The target is the pentacotripeptide-repeat region of a PRORP domain-containing protein from Papaver somniferum.

Target sequence: MEGRGISANIGMYSILICGYCKAGKLEDARKLFNEISSKGLAPDVVTYTTMIDGFLRRKMLSAANKLIIEMEEKGCLPDARTYDTIIKGFFIAKETDKALHYLVKMREKEFVPCDSVVSLLTNELKNL

Starting binder: DDDDDDDDDDYFYRIIDAVIWALFRSLSDEERERKDRDIRKIRKKFGGKKSLKKIIKDIIKIFQ

Predicted structure:
Amino acid sequence: MEGRGISANIGMYSILICGYCKAGKLEDARKLFNEISSKGLAPDVVTYTTMIDGFLRRKMLSAANKLIIEMEEKGCLPDARTYDTIIKGFFIAKETDKALHYLVKMREKEFVPCDSVVSLLTNELKNL
Amino acid sequence: DDDDDDDDDDYFYRIIDAVIWALFRSLSDEERERKDRDIRKIRKKFGGKKSLKKIIKDIIKIFQ
Repeated sequence: MEGRGISANIGMYSILICGYCKAGKLEDARKLFNEISSKGLAPDVVTYTTMIDGFLRRKMLSAANKLIIEMEEKGCLPDARTYDTIIKGFFIAKETDKALHYLVKMREKEFVPCDSVVSLLTNELKNL
Repeated sequence: DDDDDDDDDDYFYRIIDAVIWALFRSLSDEERERKDRDIRKIRKKFGGKKSLKKIIKDIIKIFQ
């Protein structure tokens, strides 16, 4: 990026991180995410959500949980898409207690869950 | 020791309320009224000391 005379920005990092996550190259995505602060930038909500999604899809639940906590501690507030991502990821990973914890938080923040969250909730909870 | 039971009960009801809230999110006002009556009946039975699993299953059945 720097070799083209254009400074990297947080949007460029989010796109690259998403691309690596989709390609199954989670360590490359993690490396770019960690590089953000060394460039004098801070991850935004989209960048955090993308990385959390990548961890959850790979069942890396401890890493996802640490990043969710870091996001809040840094004052980067989860939005509706972030909560949808977290809840879906934990339901799919069969971490029902975790998924319900974030559903409670989502309601407290007055965000509305998307259709896929409701479908997963129905399917996962009927088999409790 | 038993003081922890009150905190667990509060979280228990917050989970139930969140599940109900999520299931109701796309319903019309009329659909909400019909299902709300059924859910109030389930809430009255909480005094029977049902497990969280059983209560959630009863709620899910209303939407099936």

All structures and binding effects described here are computed by a model, not measured.

## Round 1: positions 18, 19 and 57

A18Q/V19S/K57L makes predicted binding much weaker. In the starting binder, Ala18 rests on target Leu103 and Val104, Val19 on target Leu125, and Lys57 hydrogen-bonds to the backbone of target Leu128. The variant cannot be placed reliably, plausibly because two polar side chains now face hydrophobic surface. The starting design remains the incumbent.

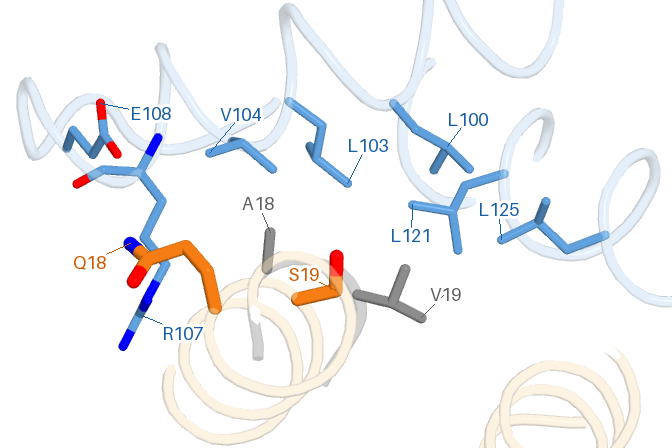
A18Q and V19S laid onto the earlier design's pose near target Leu103, Val104 and Leu125, with old side chains gray, new ones orange and target residues blue. Each close-up shows one of several predicted models, with close polar atoms joined by dashes; the text goes by what most predictions agree on, which may be fewer bonds.

## Round 2: positions 46, 60 and 61

F46N/I60V/K61A raises predicted affinity and becomes the incumbent. The binder's Val60, one carbon smaller than isoleucine, keeps the same contacts with target Thr122, Leu125 and Lys126. Positions 46 and 61 make no lasting contact before or after, so the contacts do not explain the gain.

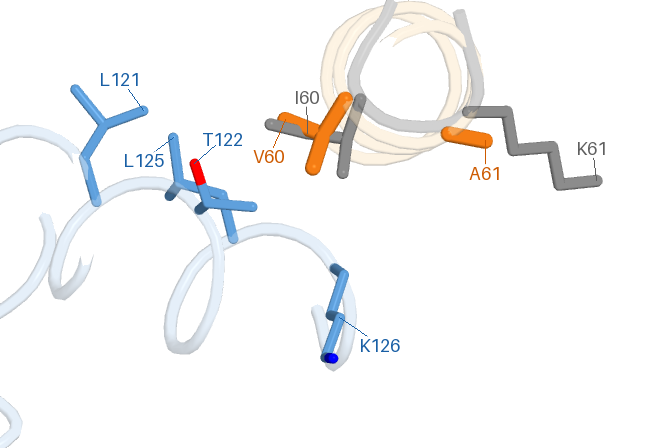
I60V and K61A with target Thr122, Leu125 and Lys126.

## Round 3: positions 21, 25 and 56

The W21E/R25Y/I56M variant is predicted to bind far less tightly than the incumbent and is dropped. The binder's Trp21 spreads across target Leu103, Met106, Arg107, Phe111 and Pro113, whereas glutamate keeps only Arg107, adding a salt bridge. Tyr25 retains just target Val112 from arginine's contacts, and Met56 loses target Leu128. One new ion pair probably cannot replace so much packing.

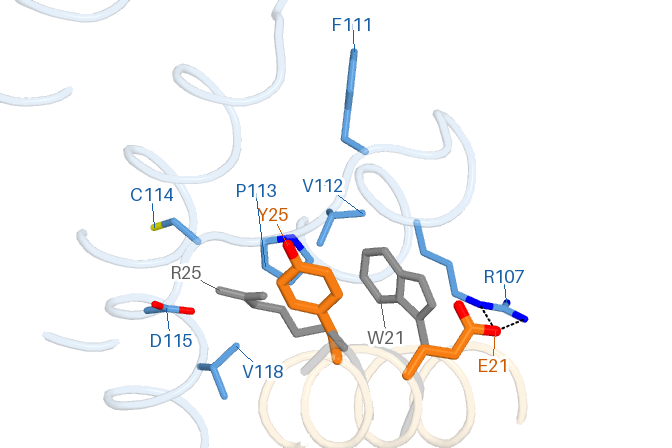
W21E and R25Y with target Arg107, Phe111, Val112, Pro113 and Asp115.

## Round 4: positions 14, 15 and 60

The computed verdict on R14I/I15Y/V60W is sharply reduced binding, so the incumbent stays. The binder's Arg14 pairs with target Glu108, Ile15 lies against target Leu100 and Val104, and Val60 sits against target Thr122, Leu125 and Lys126. No dependable pose emerges for the variant. Aromatic rings may be too bulky for the two aliphatic sites.

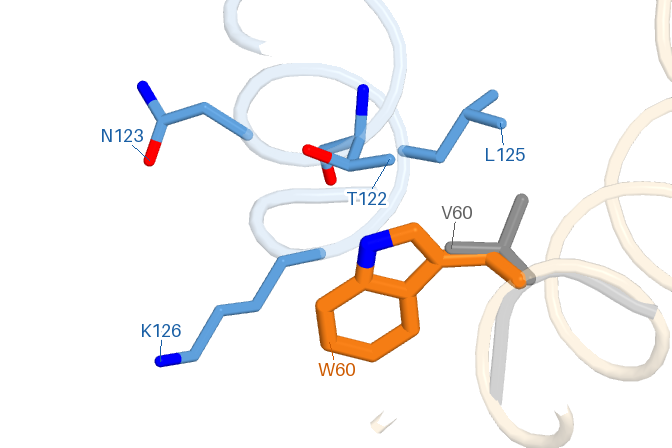
V60W with target Thr122, Leu125 and Lys126.

## Round 5: positions 25 and 56

R25S/I56L is expected to associate with the target more readily, and both mutations carry forward. Serine gives up arginine's salt bridge to target Asp115 and its hydrogen bond to the target's Pro113 backbone. Leu56 keeps target Leu125 but loses Leu128, while the binder's Val19 gains target Leu121. The first helix may settle better against the hydrophobic surface, though neither mutation can be credited alone.

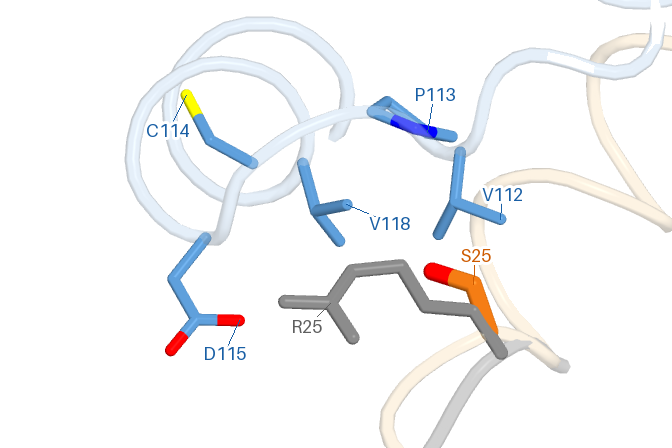
R25S with target Val112, Pro113, Asp115 and Val118.

## Round 6: positions 17, 23 and 25

The bottom line on D17I/L23M/S25E is much poorer predicted binding, and it is set aside. In the incumbent, Asp17 only grazes target Arg107, Leu23 contacts target Leu121, and Ser25 brushes target Val112, Pro113 and Val118. The variant finds no convincing pose. Glutamate might be repelled by nearby target Asp115, but the other mutations could also contribute.

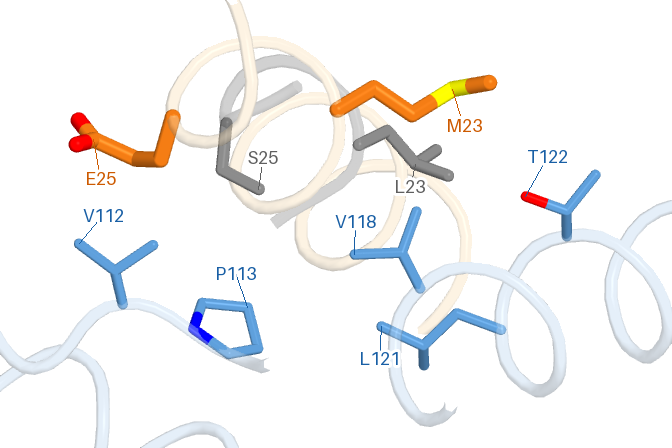
L23M and S25E with target Pro113, Val118 and Leu121.

## Round 7: positions 11, 56 and 57

Y11R/L56I/K57E makes modelled binding much weaker and is not kept. Arg11 loses tyrosine's faint contact with target His101, and Ile56 regains target Leu128. Glu57 loses lysine's hydrogen bond to the Leu128 backbone, which the binder's Lys53 now makes instead. Leu128 ends the target chain as modelled, so its terminal carboxylate may disfavor a neighboring glutamate.

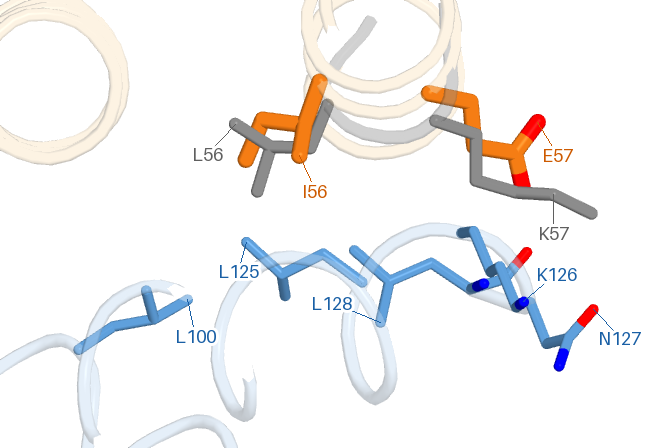
K57E and L56I with target Leu125, Lys126 and Leu128.

## Round 8: positions 15, 18 and 23

With I15E/A18F/L23E, predicted affinity falls steeply, and the incumbent stands. All three original side chains meet hydrophobic target residues: Ile15 at Leu100 and Val104, Ala18 at Leu103 and Val104, and Leu23 at Leu121. The variant's position is uncertain. Burying two carboxylates and fitting a ring into a methyl group's space would both be costly.

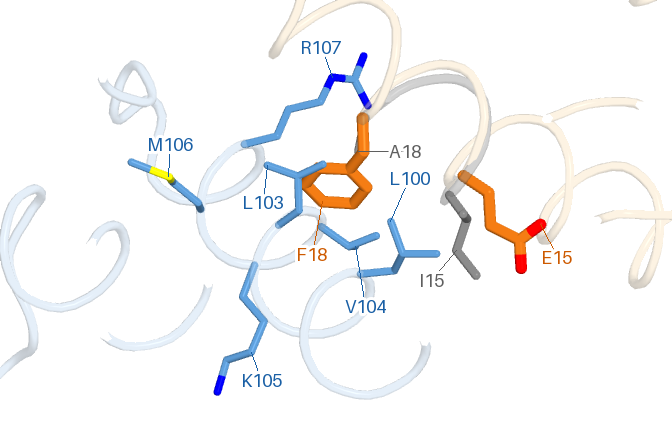
A18F and I15E laid onto the earlier design's pose near target Leu100, Leu103 and Val104.

## Round 9: positions 11 and 57

The Y11H/K57W variant is predicted to bind less tightly and goes no further. His11 makes no lasting contact where tyrosine skims target His101. Trp57 leans on target Lys126, abandoning lysine's packing and hydrogen bond at target Leu128. Every replacement of Lys57 so far accompanies a loss, which suggests that lysine matters, although it never changes alone.

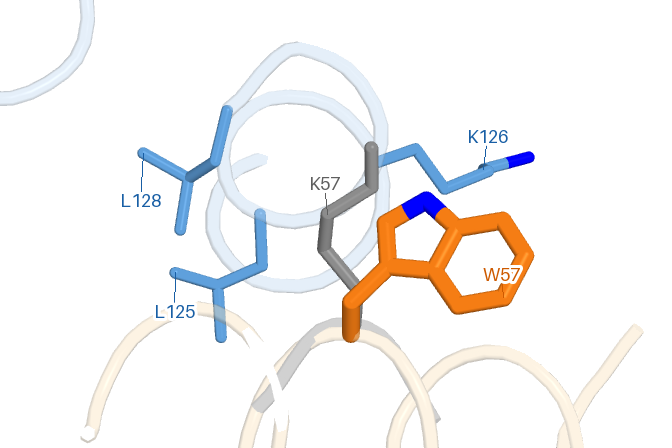
K57W with target Leu125, Lys126 and Leu128.

## Round 10: positions 14 and 15

The verdict on R14E/I15V is essentially unchanged predicted binding, leaving the incumbent in place. Glu14 still rests on target Val104, but it replaces the salt bridge to target Glu108 with like charges close together. Val15 keeps target Leu100 and loses Val104. The salt bridge therefore seems dispensable, perhaps because water screens it.

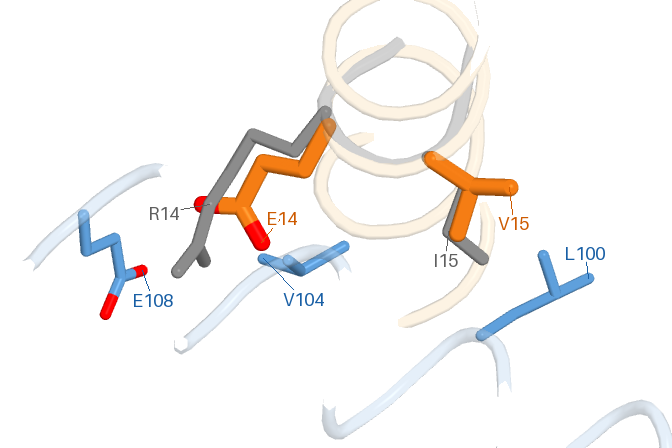
R14E and I15V with target Leu100, Val104 and Glu108.

## Round 11: positions 25 and 60

S25N/V60N is expected to associate less readily than the incumbent and is discarded. Asn25 contacts target Val112, which serine only brushes. Asn60 gains a hydrogen bond to the target's Thr122 backbone but loses Lys126, and the binder's Val19 comes away from target Leu125. The new bond may not repay the cost of placing a polar amide in this hydrophobic cluster.

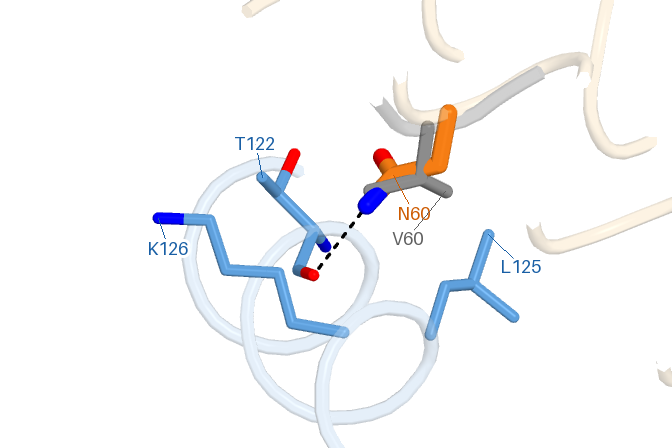
V60N with target Thr122, Leu125 and Lys126.

## Round 12: positions 14 and 26

For R14I/S26N, the bottom line is that computed binding is about the same, so neither mutation is adopted here. Ile14 keeps target Val104 without the salt bridge to Glu108. In the binder's loop, Asn26 hydrogen-bonds to target Asp115, which serine hardly reaches, and Trp21 picks up target Leu103. These changes may offset each other, or each may matter little.

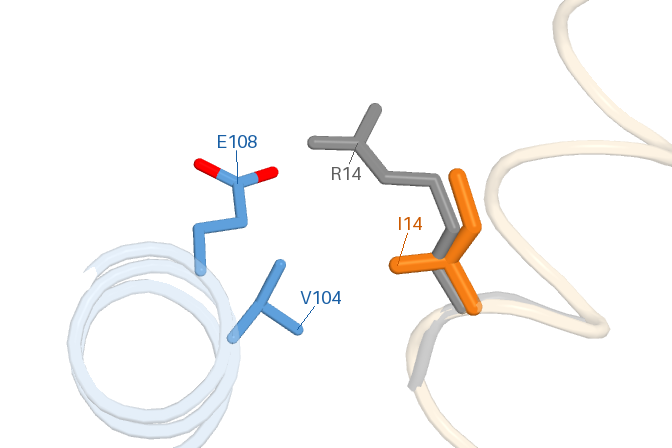
R14I with target Val104 and Glu108.

## Round 13: positions 11, 22 and 23

Y11V/A22V/L23F makes predicted binding far weaker and is rejected. Val11 loses the light touch on target His101. Val22 adds target Pro113, Val118 and Leu121 to alanine's Leu103 contact, and Phe23 adds target Val118 and Thr122 to Leu121. However, the binder's Trp21 loses target Met106, and Val60 loses Thr122. The added bulk may prop the surfaces apart, so more contacts need not mean a better fit.

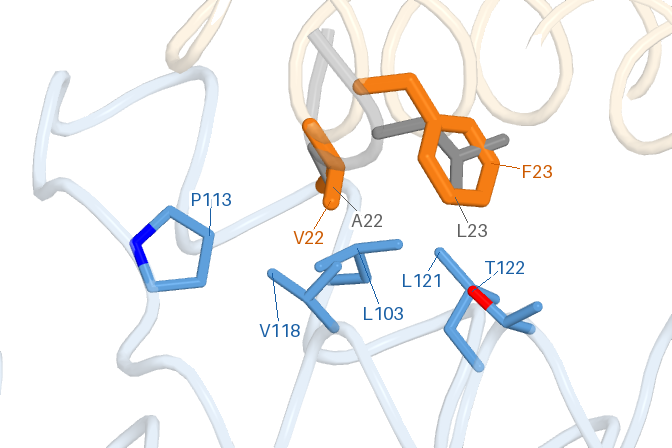
A22V and L23F with target Leu103, Pro113, Val118, Leu121 and Thr122.

## Round 14: positions 14 and 18

R14E/A18L lowers predicted affinity greatly, and the incumbent is retained. The model no longer settles on a pose. Because R14E is tolerated in round 10, suspicion falls on A18L. Leucine suits target Leu103 and Val104 chemically, but probably exceeds the space that alanine fills against them.

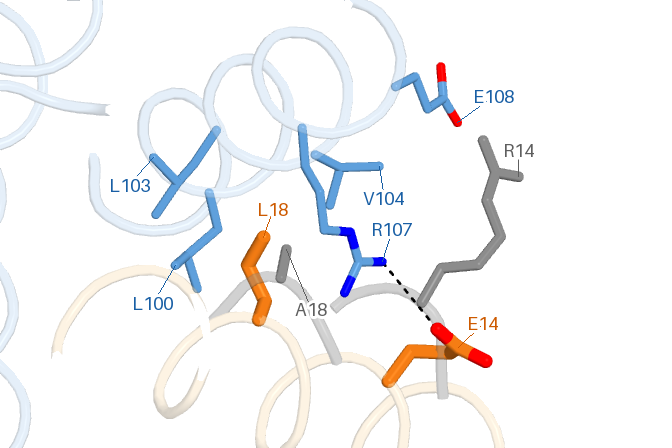
A18L and R14E with target Leu103, Val104 and Glu108.

## Round 15: positions 18, 23 and 56

The A18G/L23V/L56F variant is predicted to bind much less tightly and is not carried forward. It has no reliable pose to inspect. Glycine removes the methyl group facing target Leu103 and Val104, valine shortens the reach toward target Leu121, and phenylalanine adds bulk at target Leu125. Glycine and valine also favor helices less than the residues they replace, so both fit and fold may suffer.

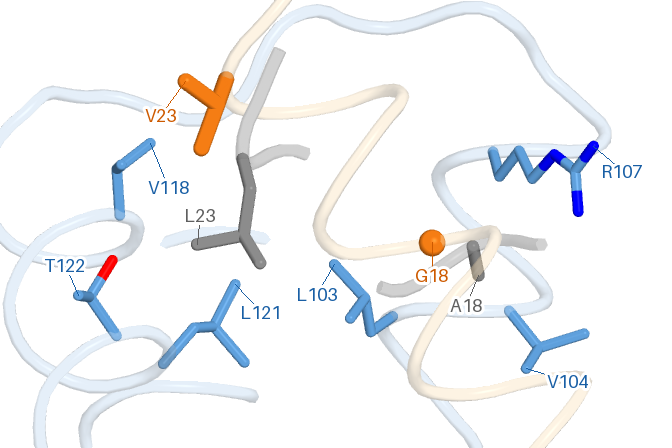
A18G and L23V with target Leu103, Val104 and Leu121.

## Round 16: positions 11, 14 and 26

The computed verdict on Y11R/R14I/S26H is improved binding, and it becomes the incumbent. Arg11 hydrogen-bonds to target His101, which tyrosine only skims, while Ile14 keeps target Val104 and gives up Glu108. Unlike serine, His26 lies against target Asp115 and hydrogen-bonds to both it and the target's Pro113 backbone. Since R14I also appears in the neutral round 12, the new polar contacts are the likelier cause, though Arg11 forms no such bond in round 7.

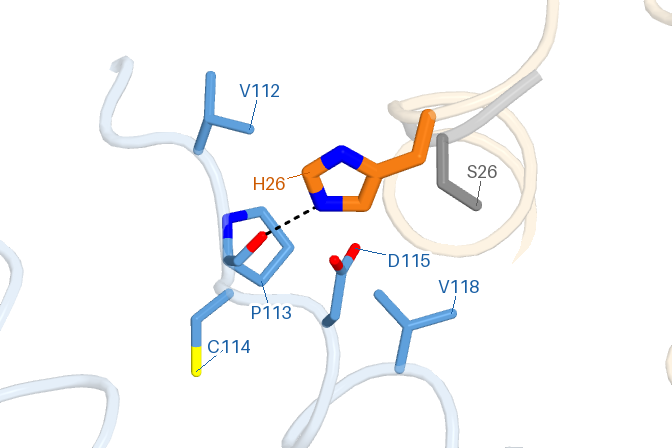
S26H with target Pro113 and Asp115.

## What the predictions favor

The best design combines the mutations of rounds 2, 5 and 16, Y11R/R14I/R25S/S26H/F46N/I56L/I60V/K61A. It has a confidently modelled interface and far stronger predicted binding than the start.

Final binder: DDDDDDDDDDRFYIIIDAVIWALFSHLSDEERERKDRDIRKIRKKNGGKKSLKKILKDIVAIFQ

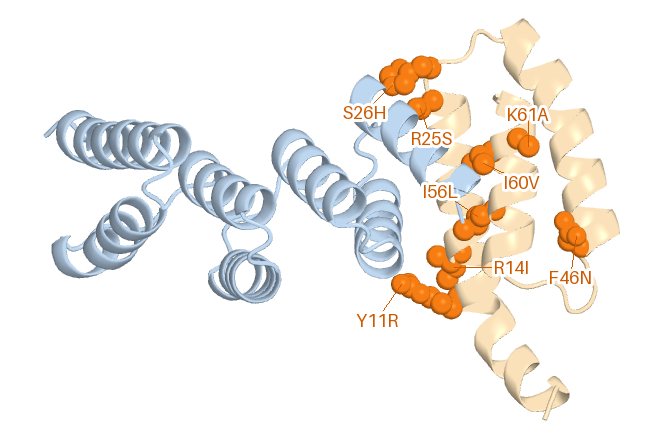
The whole final complex, with the target pale blue, the binder pale orange and side chains that differ from the start as orange spheres.

Most mutations come in groups, so preferences at single positions are inferences. The predictions favor a closely fitted hydrophobic core on the binder's first helix. Ala18 and Ala22 supply small side chains against target Leu103, and Trp21 lays a broad ring across target Met106, Arg107 and Phe111 through Pro113. Medium aliphatic residues suit positions 15, 19 and 23, facing target Leu100, Leu121 and Leu125. The third helix extends this core with Leu56 and Val60 around target Leu125, while Lys57 holds target Leu128.

Around the core, the predictions favor a small serine at binder position 25 and hydrogen-bonding side chains at 11 and 26, reaching target His101, Pro113 and Asp115. Position 14 accepts varied chemistry against target Val104. The changes to avoid are larger residues or glycine at 18, added bulk at 22, 23 or 60, polar or charged groups in the hydrophobic core, and replacement of Trp21 or Lys57.